Client: How does a small protein grip a patch rich in aromatic and aliphatic side chains, with several arginines and a lysine among them? The target is a methyltransferase type 11 domain-containing protein from an Acidobacteriota bacterium.

Target sequence: MQVLSGFRDQFLRWLRPVHRKLRRQKVDLFLRLVGDASAEDTLLDVGGGTGIDGEFLALYLSFSRVVAVNLDTRHFQIPTSICVKTVEADGRNLPFKSKSFDWVFSNAVIEHVGSWARQKEFANEIRRVATKGYFVATPNKHFPIEPHTLLPFYQFLTPKLQRRIVCLSPGYMREPLEINLLSPPDLCCLFPEARILKMGLRVFPNSLAAMYRVHEDCTTESYQWQTARGATGLLDEEA

Starting minibinder, 77 residues: MSEEEIRKLVLEMYEDMSPENRKVVKKFVELWKDVDFDEFFRKEFGGESDEILKAALNFGSFFNDFIEAFYKIFFSQ

This is the structural model for those sequences.
């Protein structure tokens, strides 16, 4: 079975700007959800934290107090002018009281926490600790490219075939890790009060977000892709 | 991967999929055949470095080879 290192390196270099643009879009959408967020509001970033770069730096600077939770805290290189506290914890059992954060943000975590039951525990913890709202983003199961392996339609295969072909991945995932992608109906079930946003690439939305703000009327229907901008800066350059 | 290797892999993937998942994949495959993916990737990544744009176009070619192989399975007897 053949794995081309140059082929993989090429795709990994391409993935970095794609992920950066997607993260920027998610941050922008979340900050619009928050609205005129005051410097007095608190933020919990579940699964965030180590190695803060430009996209998430802007997010953290918007709030008076930021706590970042991760299973494995690493060396931080965060400017001393930024108040970010790191807590090592499992997002399925957060060490915080109910309603202890104004806003909760989580990106690209819920698909990694395990089975449906564990994903429900994760969703319930986010919903429990937030007072004003939350934003939970995850890859769209219905997007044809599985984002970790870059193998077309990988998410639709049995675990047996997945284990056999993951070594062909041009992506960064080389071994079969448990990844459970979610569809829009899955997110509706996990976050029943939230609006479900389809976002990312213009042709096919590659990302989903469950968005909730207290006192906002919500339906279980899918949110239209109303942010017409793609996951990249190319559309902004044309505008 | 060679075109032949992709064709063999795609057949195996098709046979592994449930009937429900095949319907989802078929709908996407049918939709993608009308997309000019070279134009799409150039529009999305044309403002990046030449290296990143080239990588995006190479991925697009790789992806298109899979789509063509699935298309033959779904729409050619």
């Amino acid at each position: 079975m053949q794995v081309l290192s140059g082929f993989r390196d090429q795709f990994l270099r391409w993935l970095r700007p794609v992920h950066r643009k997607l993260r920027r879009q998610k941050v922008d959408l979340f900050l619009r959800l928050v609205g005129d967020a005051s410097a007095e509001d608190t933020l919990l970033d579940v699964g965030g934290g180590t190695g803060i770069d430009g996209e998430f730096l802007a997010l953290y600077l918007s709030f008076s107090r930021v706590v970042a939770v991760n299973l494995d805290t690493r060396h931080f290189q965060i400017p001393t002018s930024i108040c970010v506290k790191t807590v090592e914890a499992d997002g399925r059992n957060l060490p915080f009281k109910s309603k202890s954060f104004d806003w909760v943000f989580s990106n690209a975590v819920i698909e990694h926490v395990g089975s449906w039951a564990r994903q429900k525990e994760f969703a319930n913890e986010i919903r429990r600790v937030a007072t004003k709202g939350y934003f939970v983003a995850t890859p769209n199961k219905h997007f044809p490219i599985e984002p970790h392996t870059l193998l077309p339609f990988y998410q639709f295969l049995t675990p047996k075939l997945q284990r056999r072909i993951v070594c062909l991945s041009p992506g960064y995932m080389r071994e079969p890790l448990e990844i459970n992608l979610l569809s829009p109906p899955d997110l509706c079930c996990l976050f029943p009060e939230a609006r479900i946003l389809k976002m990312g690439l213009r042709v096919f939305p590659n990302s989903l977000a469950a968005m909730y703000r207290v006192h906002e009327d919500c339906t279980t229907e899918s949110y239209q892709w109303q942010t017409a901008r793609g996951a990249t800066g190319l559309l902004d350059e044309e505008a | 991967m060679s075109e032949e290797e992709i064709r063999k892999l795609v057949l195996e993937m098709y046979e592994d999929m449930s009937p429900e998942n095949r319907k989802v994949v078929k709908k996407f495959v049918e939709l993608w055949k009308d997309v000019d993916f070279d134009e799409f990737f150039r529009k999305e990544f044309g403002g990046e470095s030449d290296e990143i744009l080239k990588a995006a176009l190479n991925f697009g070619s790789f992806f298109n080879d899979f789509i063509e192989a699935f298309y033959k399975i779904f729409f050619s007897q």

Consultant: It has to bury oily surface while finding partners for the polar groups it covers. Every structure and binding change here is computed from modelled interfaces, not measured.

Client: If binder mutations Val25 to Lys and Leu31 to Glu were the only differences from the start, would binding remain the same?

Consultant: No, it is predicted to decrease sharply. In helix 2, Val25 rests against target Phe153 and Phe156, while Leu31 grazes target Phe204. The mutant has no reliable docked structure, but placing charges against aromatic rings is a plausible cause.

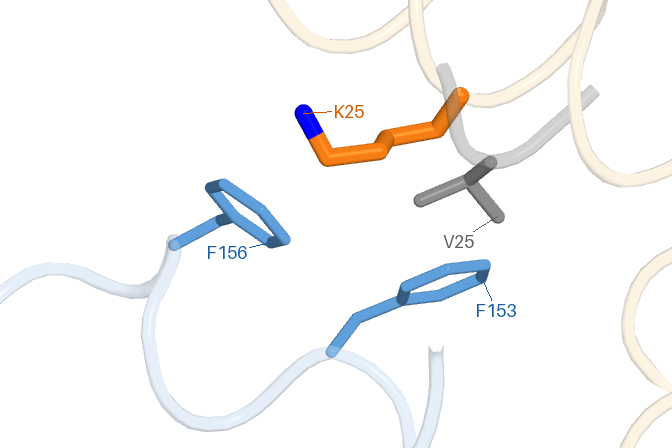
Val25 to Lys beside target Phe153 and Phe156, with the old side chain gray, the new one orange and target residues blue. Each close-up shows one of several predicted models, with close polar atoms joined by dashes; the text follows the consensus of the predictions, so the two can differ.

Client: Can Lys43 to His, Phe45 to Leu and Phe63 to Lys be regarded as beneficial for engaging the target?

Consultant: No, they are predicted to be detrimental. Position 43 makes no lasting contact either way. Leu45, in a loop, keeps target Trp14 but loses Val18. Phe63, in helix 4, sits against target Pro144, Ile145 and Pro152, whereas lysine only brushes Leu150. Vacating that hydrophobic cluster may be the main cost.

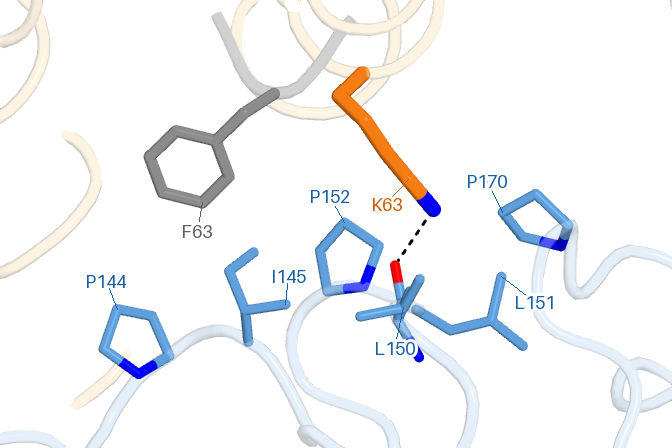
Phe63 to Lys among target Pro144, Ile145, Leu150 and Pro152.

Client: How do Leu9 to Phe and Arg42 to Val change affinity?

Consultant: They probably lower it greatly. Leu9, in helix 1, skims target Ile165 and Leu168, and phenylalanine settles against Ile165. Position 42, in helix 3, has no persistent contact before or after. These contacts do not explain the drop.

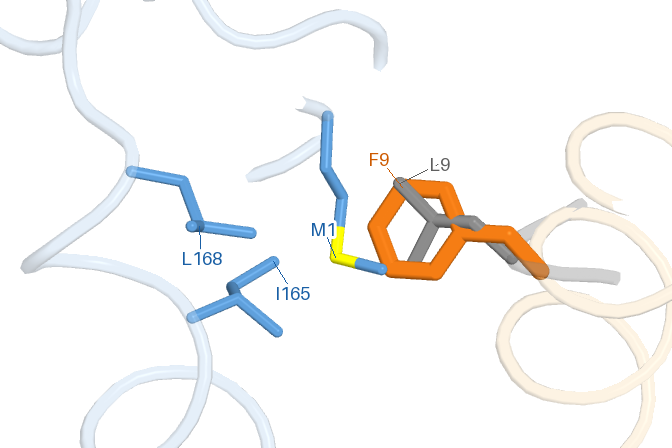
Leu9 to Phe near target Ile165 and Leu168.

Client: Is the binder improved by Glu12 to Arg and Phe66 to Gly?

Consultant: It appears not; predicted binding is far worse. Arg12, in helix 1, still touches target Leu161, but a salt bridge with target Arg164 becomes a meeting of positive charges. Gly66 gives up the ring that covers target Pro152, and glycine can also loosen a helix. Either could contribute.

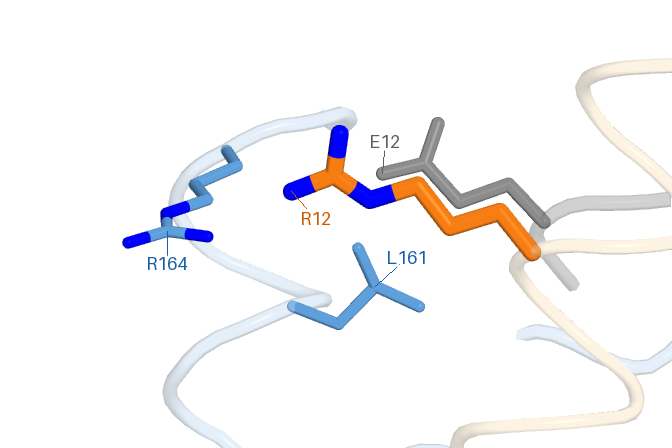
Glu12 to Arg beside target Leu161 and Arg164.

Client: Does the mutant with Val25 to Asp and Phe62 to Asn lose affinity?

Consultant: Yes, the predicted loss is large, and no dependable binding arrangement emerges. The original side chains meet target Phe153 and Phe156, and target Pro170, respectively. Both charges tried at position 25 accompany steep losses, suggesting a nonpolar requirement, though neither comes alone.

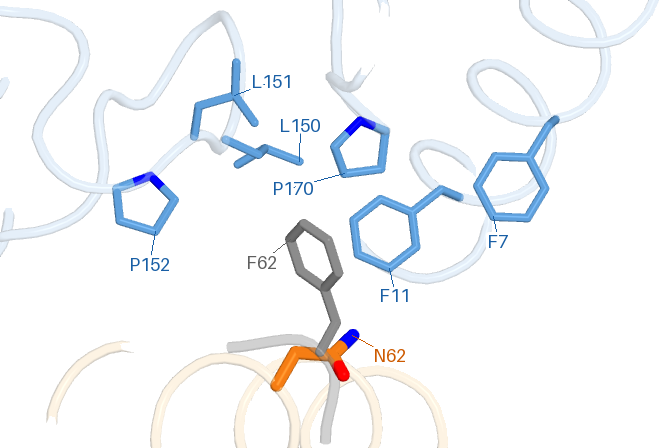
Phe62 to Asn near target Phe11, Leu151, Pro152 and Pro170.

Client: With only Glu44 to Asp, Glu48 to Lys and Glu51 to Thr, would binding stay the same?

Consultant: No, it is expected to decrease. Asp44 keeps faint contacts with target Leu201 and Arg202 but no longer reaches Lys21. Lys48 leaves target Pro17, and Thr51 trades a salt bridge with target Arg13 for contact with Gln10. Removing two acids near basic target residues may weaken the attraction.

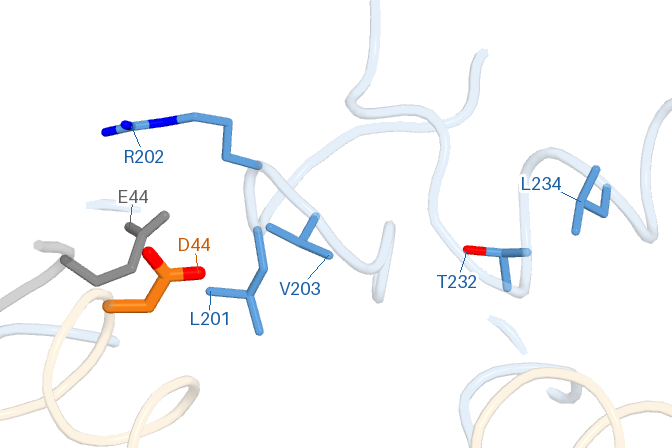
Glu44 to Asp near target Leu201 and Arg202.

Client: Can Met1 to Gln, Val29 to Ala and Phe45 to Tyr be considered beneficial?

Consultant: No, they are computed to be strongly detrimental. The binder's first residue loses a slight touch on target Leu168, and Ala29 falls short of target Phe153. Tyr45 leaves target Trp14 and only grazes Val18, perhaps because its hydroxyl suits that oily spot poorly. The binder also shifts on the target, which makes the cause hard to place.

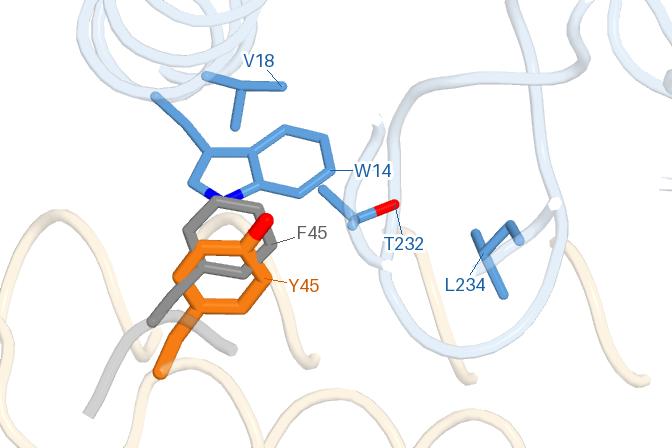
Phe45 to Tyr beside target Trp14 and Val18.

Client: What do Trp32 to Gln and Phe62 to Gln do to affinity?

Consultant: They probably lower it. Gln32, in helix 2, still meets target Phe204, though with less nonpolar surface than tryptophan offers. Gln62 loses target Pro170. Amides seem poor substitutes for these rings.

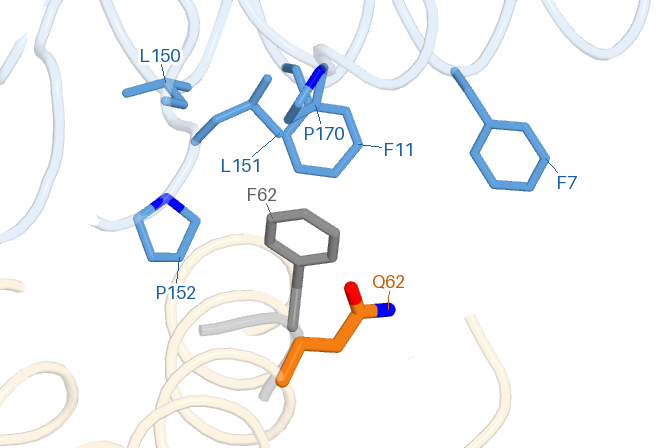
Phe62 to Gln near target Phe11, Leu151, Pro152 and Pro170.

Client: Is the binder improved by Met13 to Leu and Phe45 to Trp?

Consultant: It appears not; modelled binding worsens greatly, leaving no trustworthy complex to inspect. Met13 originally lies against target Leu157, and Phe45 against target Trp14 and Val18. Both replacements are hydrophobic, so shape may be the issue.

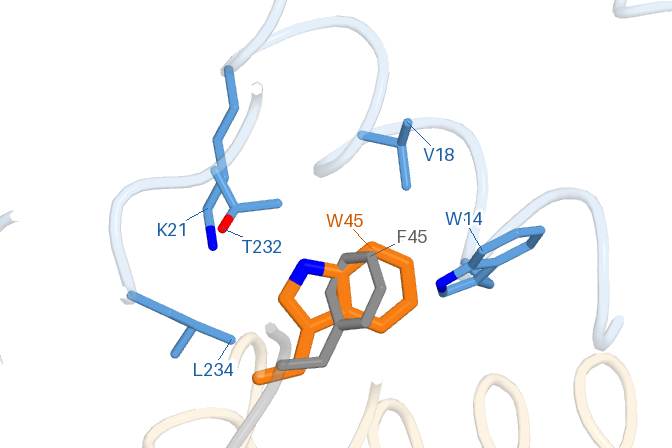
Phe45 to Trp near target Trp14, Val18 and Lys21, with the mutant laid onto the earlier design's pose.

Client: Does the mutant with Glu12 to Gln, Val25 to Ile and Ile52 to Met lose affinity?

Consultant: Yes, in the prediction it does. Ile25 keeps target Phe153 and Phe156, and Met52 adds target Trp14 to its Pro17 contact. Neutral Gln12, however, cannot form the salt bridge to target Arg164, and binder Asn21 loses a hydrogen bond to the backbone of target Phe156. Both replacements for Glu12 accompany losses, hinting that its charge matters.

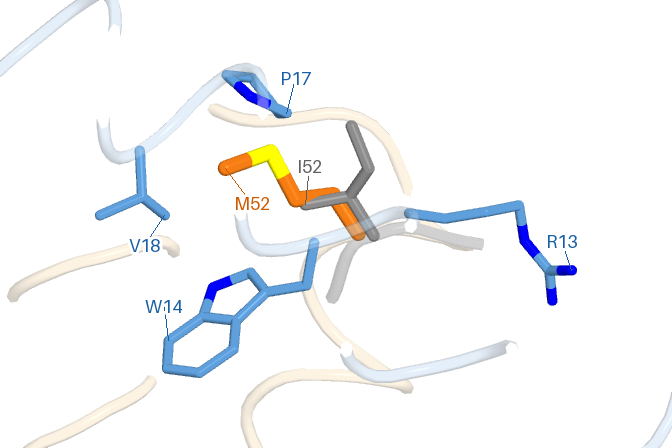
Ile52 to Met beside target Trp14 and Pro17.

Client: If Ala56 to Ser and Phe66 to Tyr were the only differences, would binding be unchanged?

Consultant: No, it is predicted to decrease. Both add a hydroxyl to helix 4. Tyr66 retains target Pro152, but Ser56 gives up target Trp14 and just brushes Val18. That aromatic face may prefer alanine's plain methyl group. The starting binder remains the best design so far.

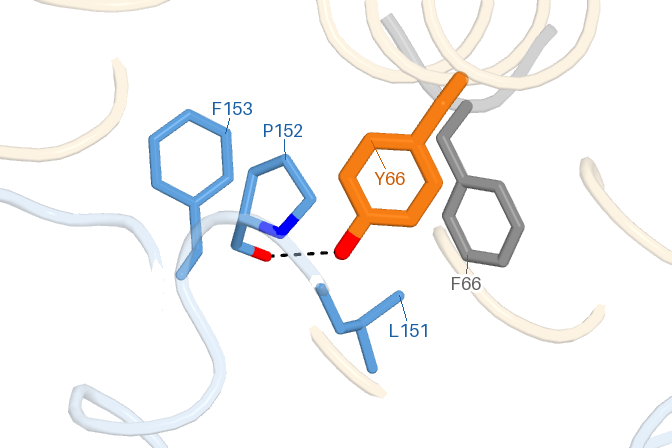
Phe66 to Tyr near target Leu151, Pro152 and Phe153, with the old binder laid onto the new pose.

Client: Can Lys43 to Glu, Phe59 to Tyr and Phe66 to Trp be regarded as beneficial?

Consultant: Yes, together they are predicted to be beneficial. Where lysine has no stable partner, Glu43 forms a salt bridge and a backbone hydrogen bond with target Arg202. Tyr59 keeps phenylalanine's contacts with target Phe11, Trp14, Ile145 and Leu150, and adds a hydrogen bond to the Leu150 backbone. Such a partner can repay the cost of burying a hydroxyl. The broader ring of Trp66 covers target Leu151 as well as Pro152. Each could help, and all three carry forward in the best design so far.

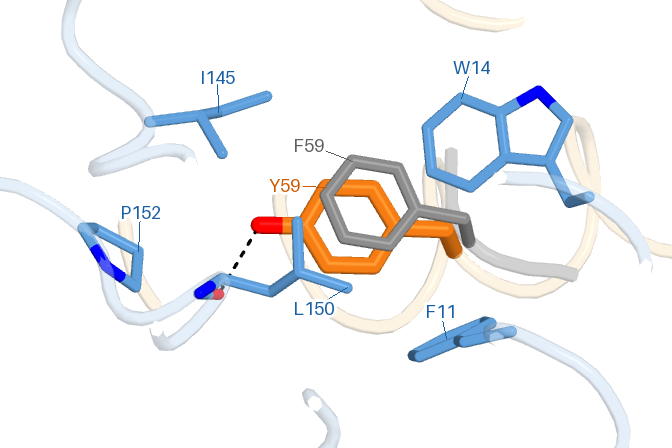
Phe59 to Tyr among target Phe11, Trp14, Ile145 and Leu150.

Client: On that design, how do Glu48 to Leu and Leu53 to Thr change affinity?

Consultant: They probably raise it. In this design Glu48 only grazes target Pro17, whereas leucine sits against it, a plausible match for proline's nonpolar ring. Position 53 has no lasting target contact either way. Nearby, binder Phe41 gains target Val18 and binder Phe45 gains target Lys21, although binder Asn21 loses its hydrogen bond. Both mutations join the best design so far.

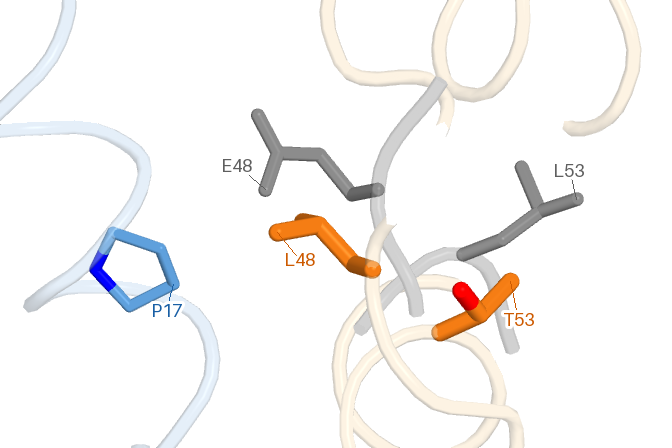
Glu48 to Leu and Leu53 to Thr, with target Pro17.

Client: Is that binder improved by Lys27 to Asp, Ala55 to Gly and Phe62 to Trp?

Consultant: It appears not; computed binding worsens. Trp62 adds target Phe11, Leu151 and Pro152 to its Pro170 contact, but binder Trp66 loses Leu151, so the two rings may compete. Asp27 drops lysine's contact with target Leu235, and Gly55 lacks the methyl that rests on target Trp14. Extra contacts at one position need not improve the whole.

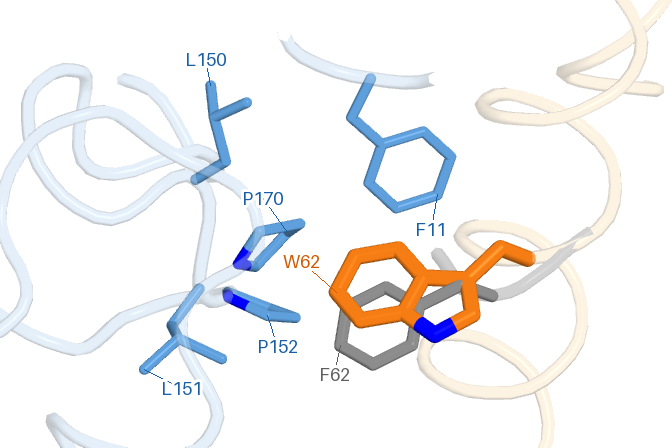
Phe62 to Trp among target Phe11, Leu151, Pro152 and Pro170.

Client: Does the mutant with Val24 to Tyr and Ala55 to Gly lose affinity against the best design so far?

Consultant: Yes, affinity is expected to fall. Tyr24, in helix 2, keeps target Phe156 and reaches target His142, hydrogen bonding to its backbone. Gly55 again has only a faint hold on target Trp14. The missing methyl, or a more flexible helix, may outweigh the new bond.

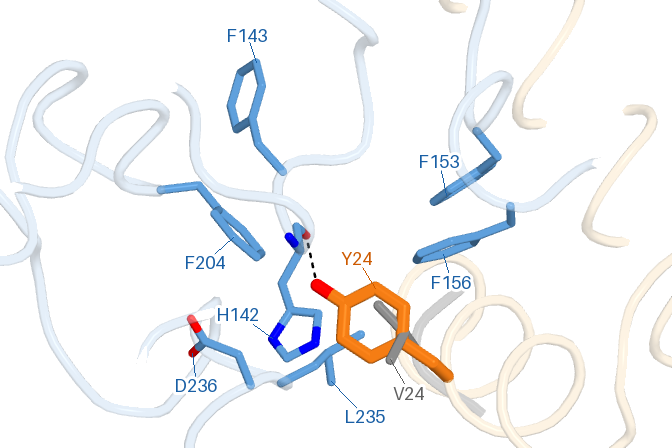
Val24 to Tyr beside target His142 and Phe156.

Client: If Val24 to Tyr and Gly47 to Asp were the only differences from the best design so far, would binding remain the same?

Consultant: Yes, it is predicted to stay about the same, and neither is kept. Tyr24 makes the same contacts with target His142 and Phe156, while loop position 47 has no persistent contact either way. This points to Gly55 as the previous mutant's liability, unless Asp47 is offsetting a cost of Tyr24.

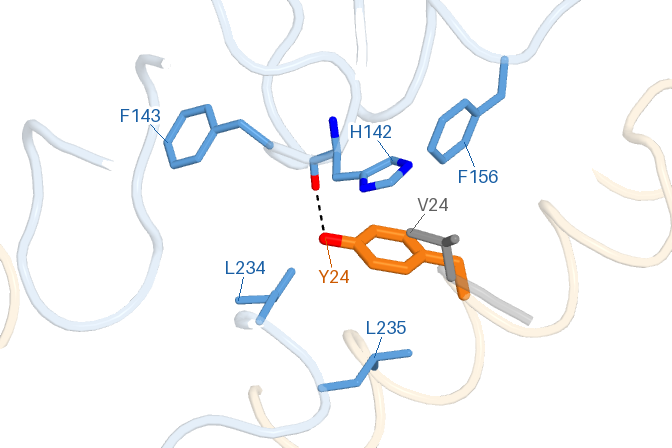
Val24 to Tyr near target His142 and Phe156.

Client: Which design comes out best overall?

Consultant: The one combining Lys43 to Glu, Glu48 to Leu, Leu53 to Thr, Phe59 to Tyr and Phe66 to Trp. It is predicted to bind better than the start, with a confidently modelled interface.

Final sequence: MSEEEIRKLVLEMYEDMSPENRKVVKKFVELWKDVDFDEFFREEFGGLSDEITKAALNYGSFFNDWIEAFYKIFFSQ

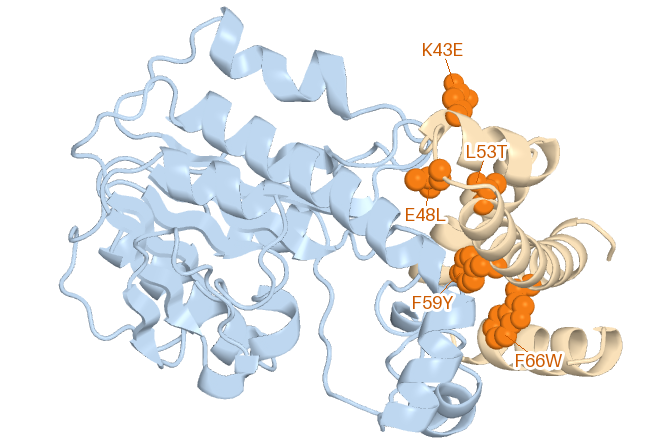
The whole final complex, with the target pale blue, the binder pale orange and side chains that differ from the start as orange spheres.

Client: So what does this target want from a binder?

Consultant: The predictions favor an aromatic face on helix 4: binder Tyr59 bonded to the target Leu150 backbone, Phe62 on target Pro170, Phe63 against target Pro144, Ile145 and Pro152, and Trp66 over target Leu151 and Pro152. In helix 2, nonpolar Val25, Phe28 and Trp32 cover target Phe153, Phe156 and Phe204. Binder Ala55 and Ala56 suit target Trp14, Phe45 suits target Val18, and Leu48 suits target Pro17.

Around this core, they favor acids at binder positions 12 and 43, facing target Arg164 and Arg202, and the best design retains Asp16's hydrogen bonds to target Thr158. They disfavor charges at binder positions 25 and 63, amides at 62, glycine at 55 or 66, and the replacements tried for Phe45. Because every mutant combines mutations, these single-position preferences remain inferences.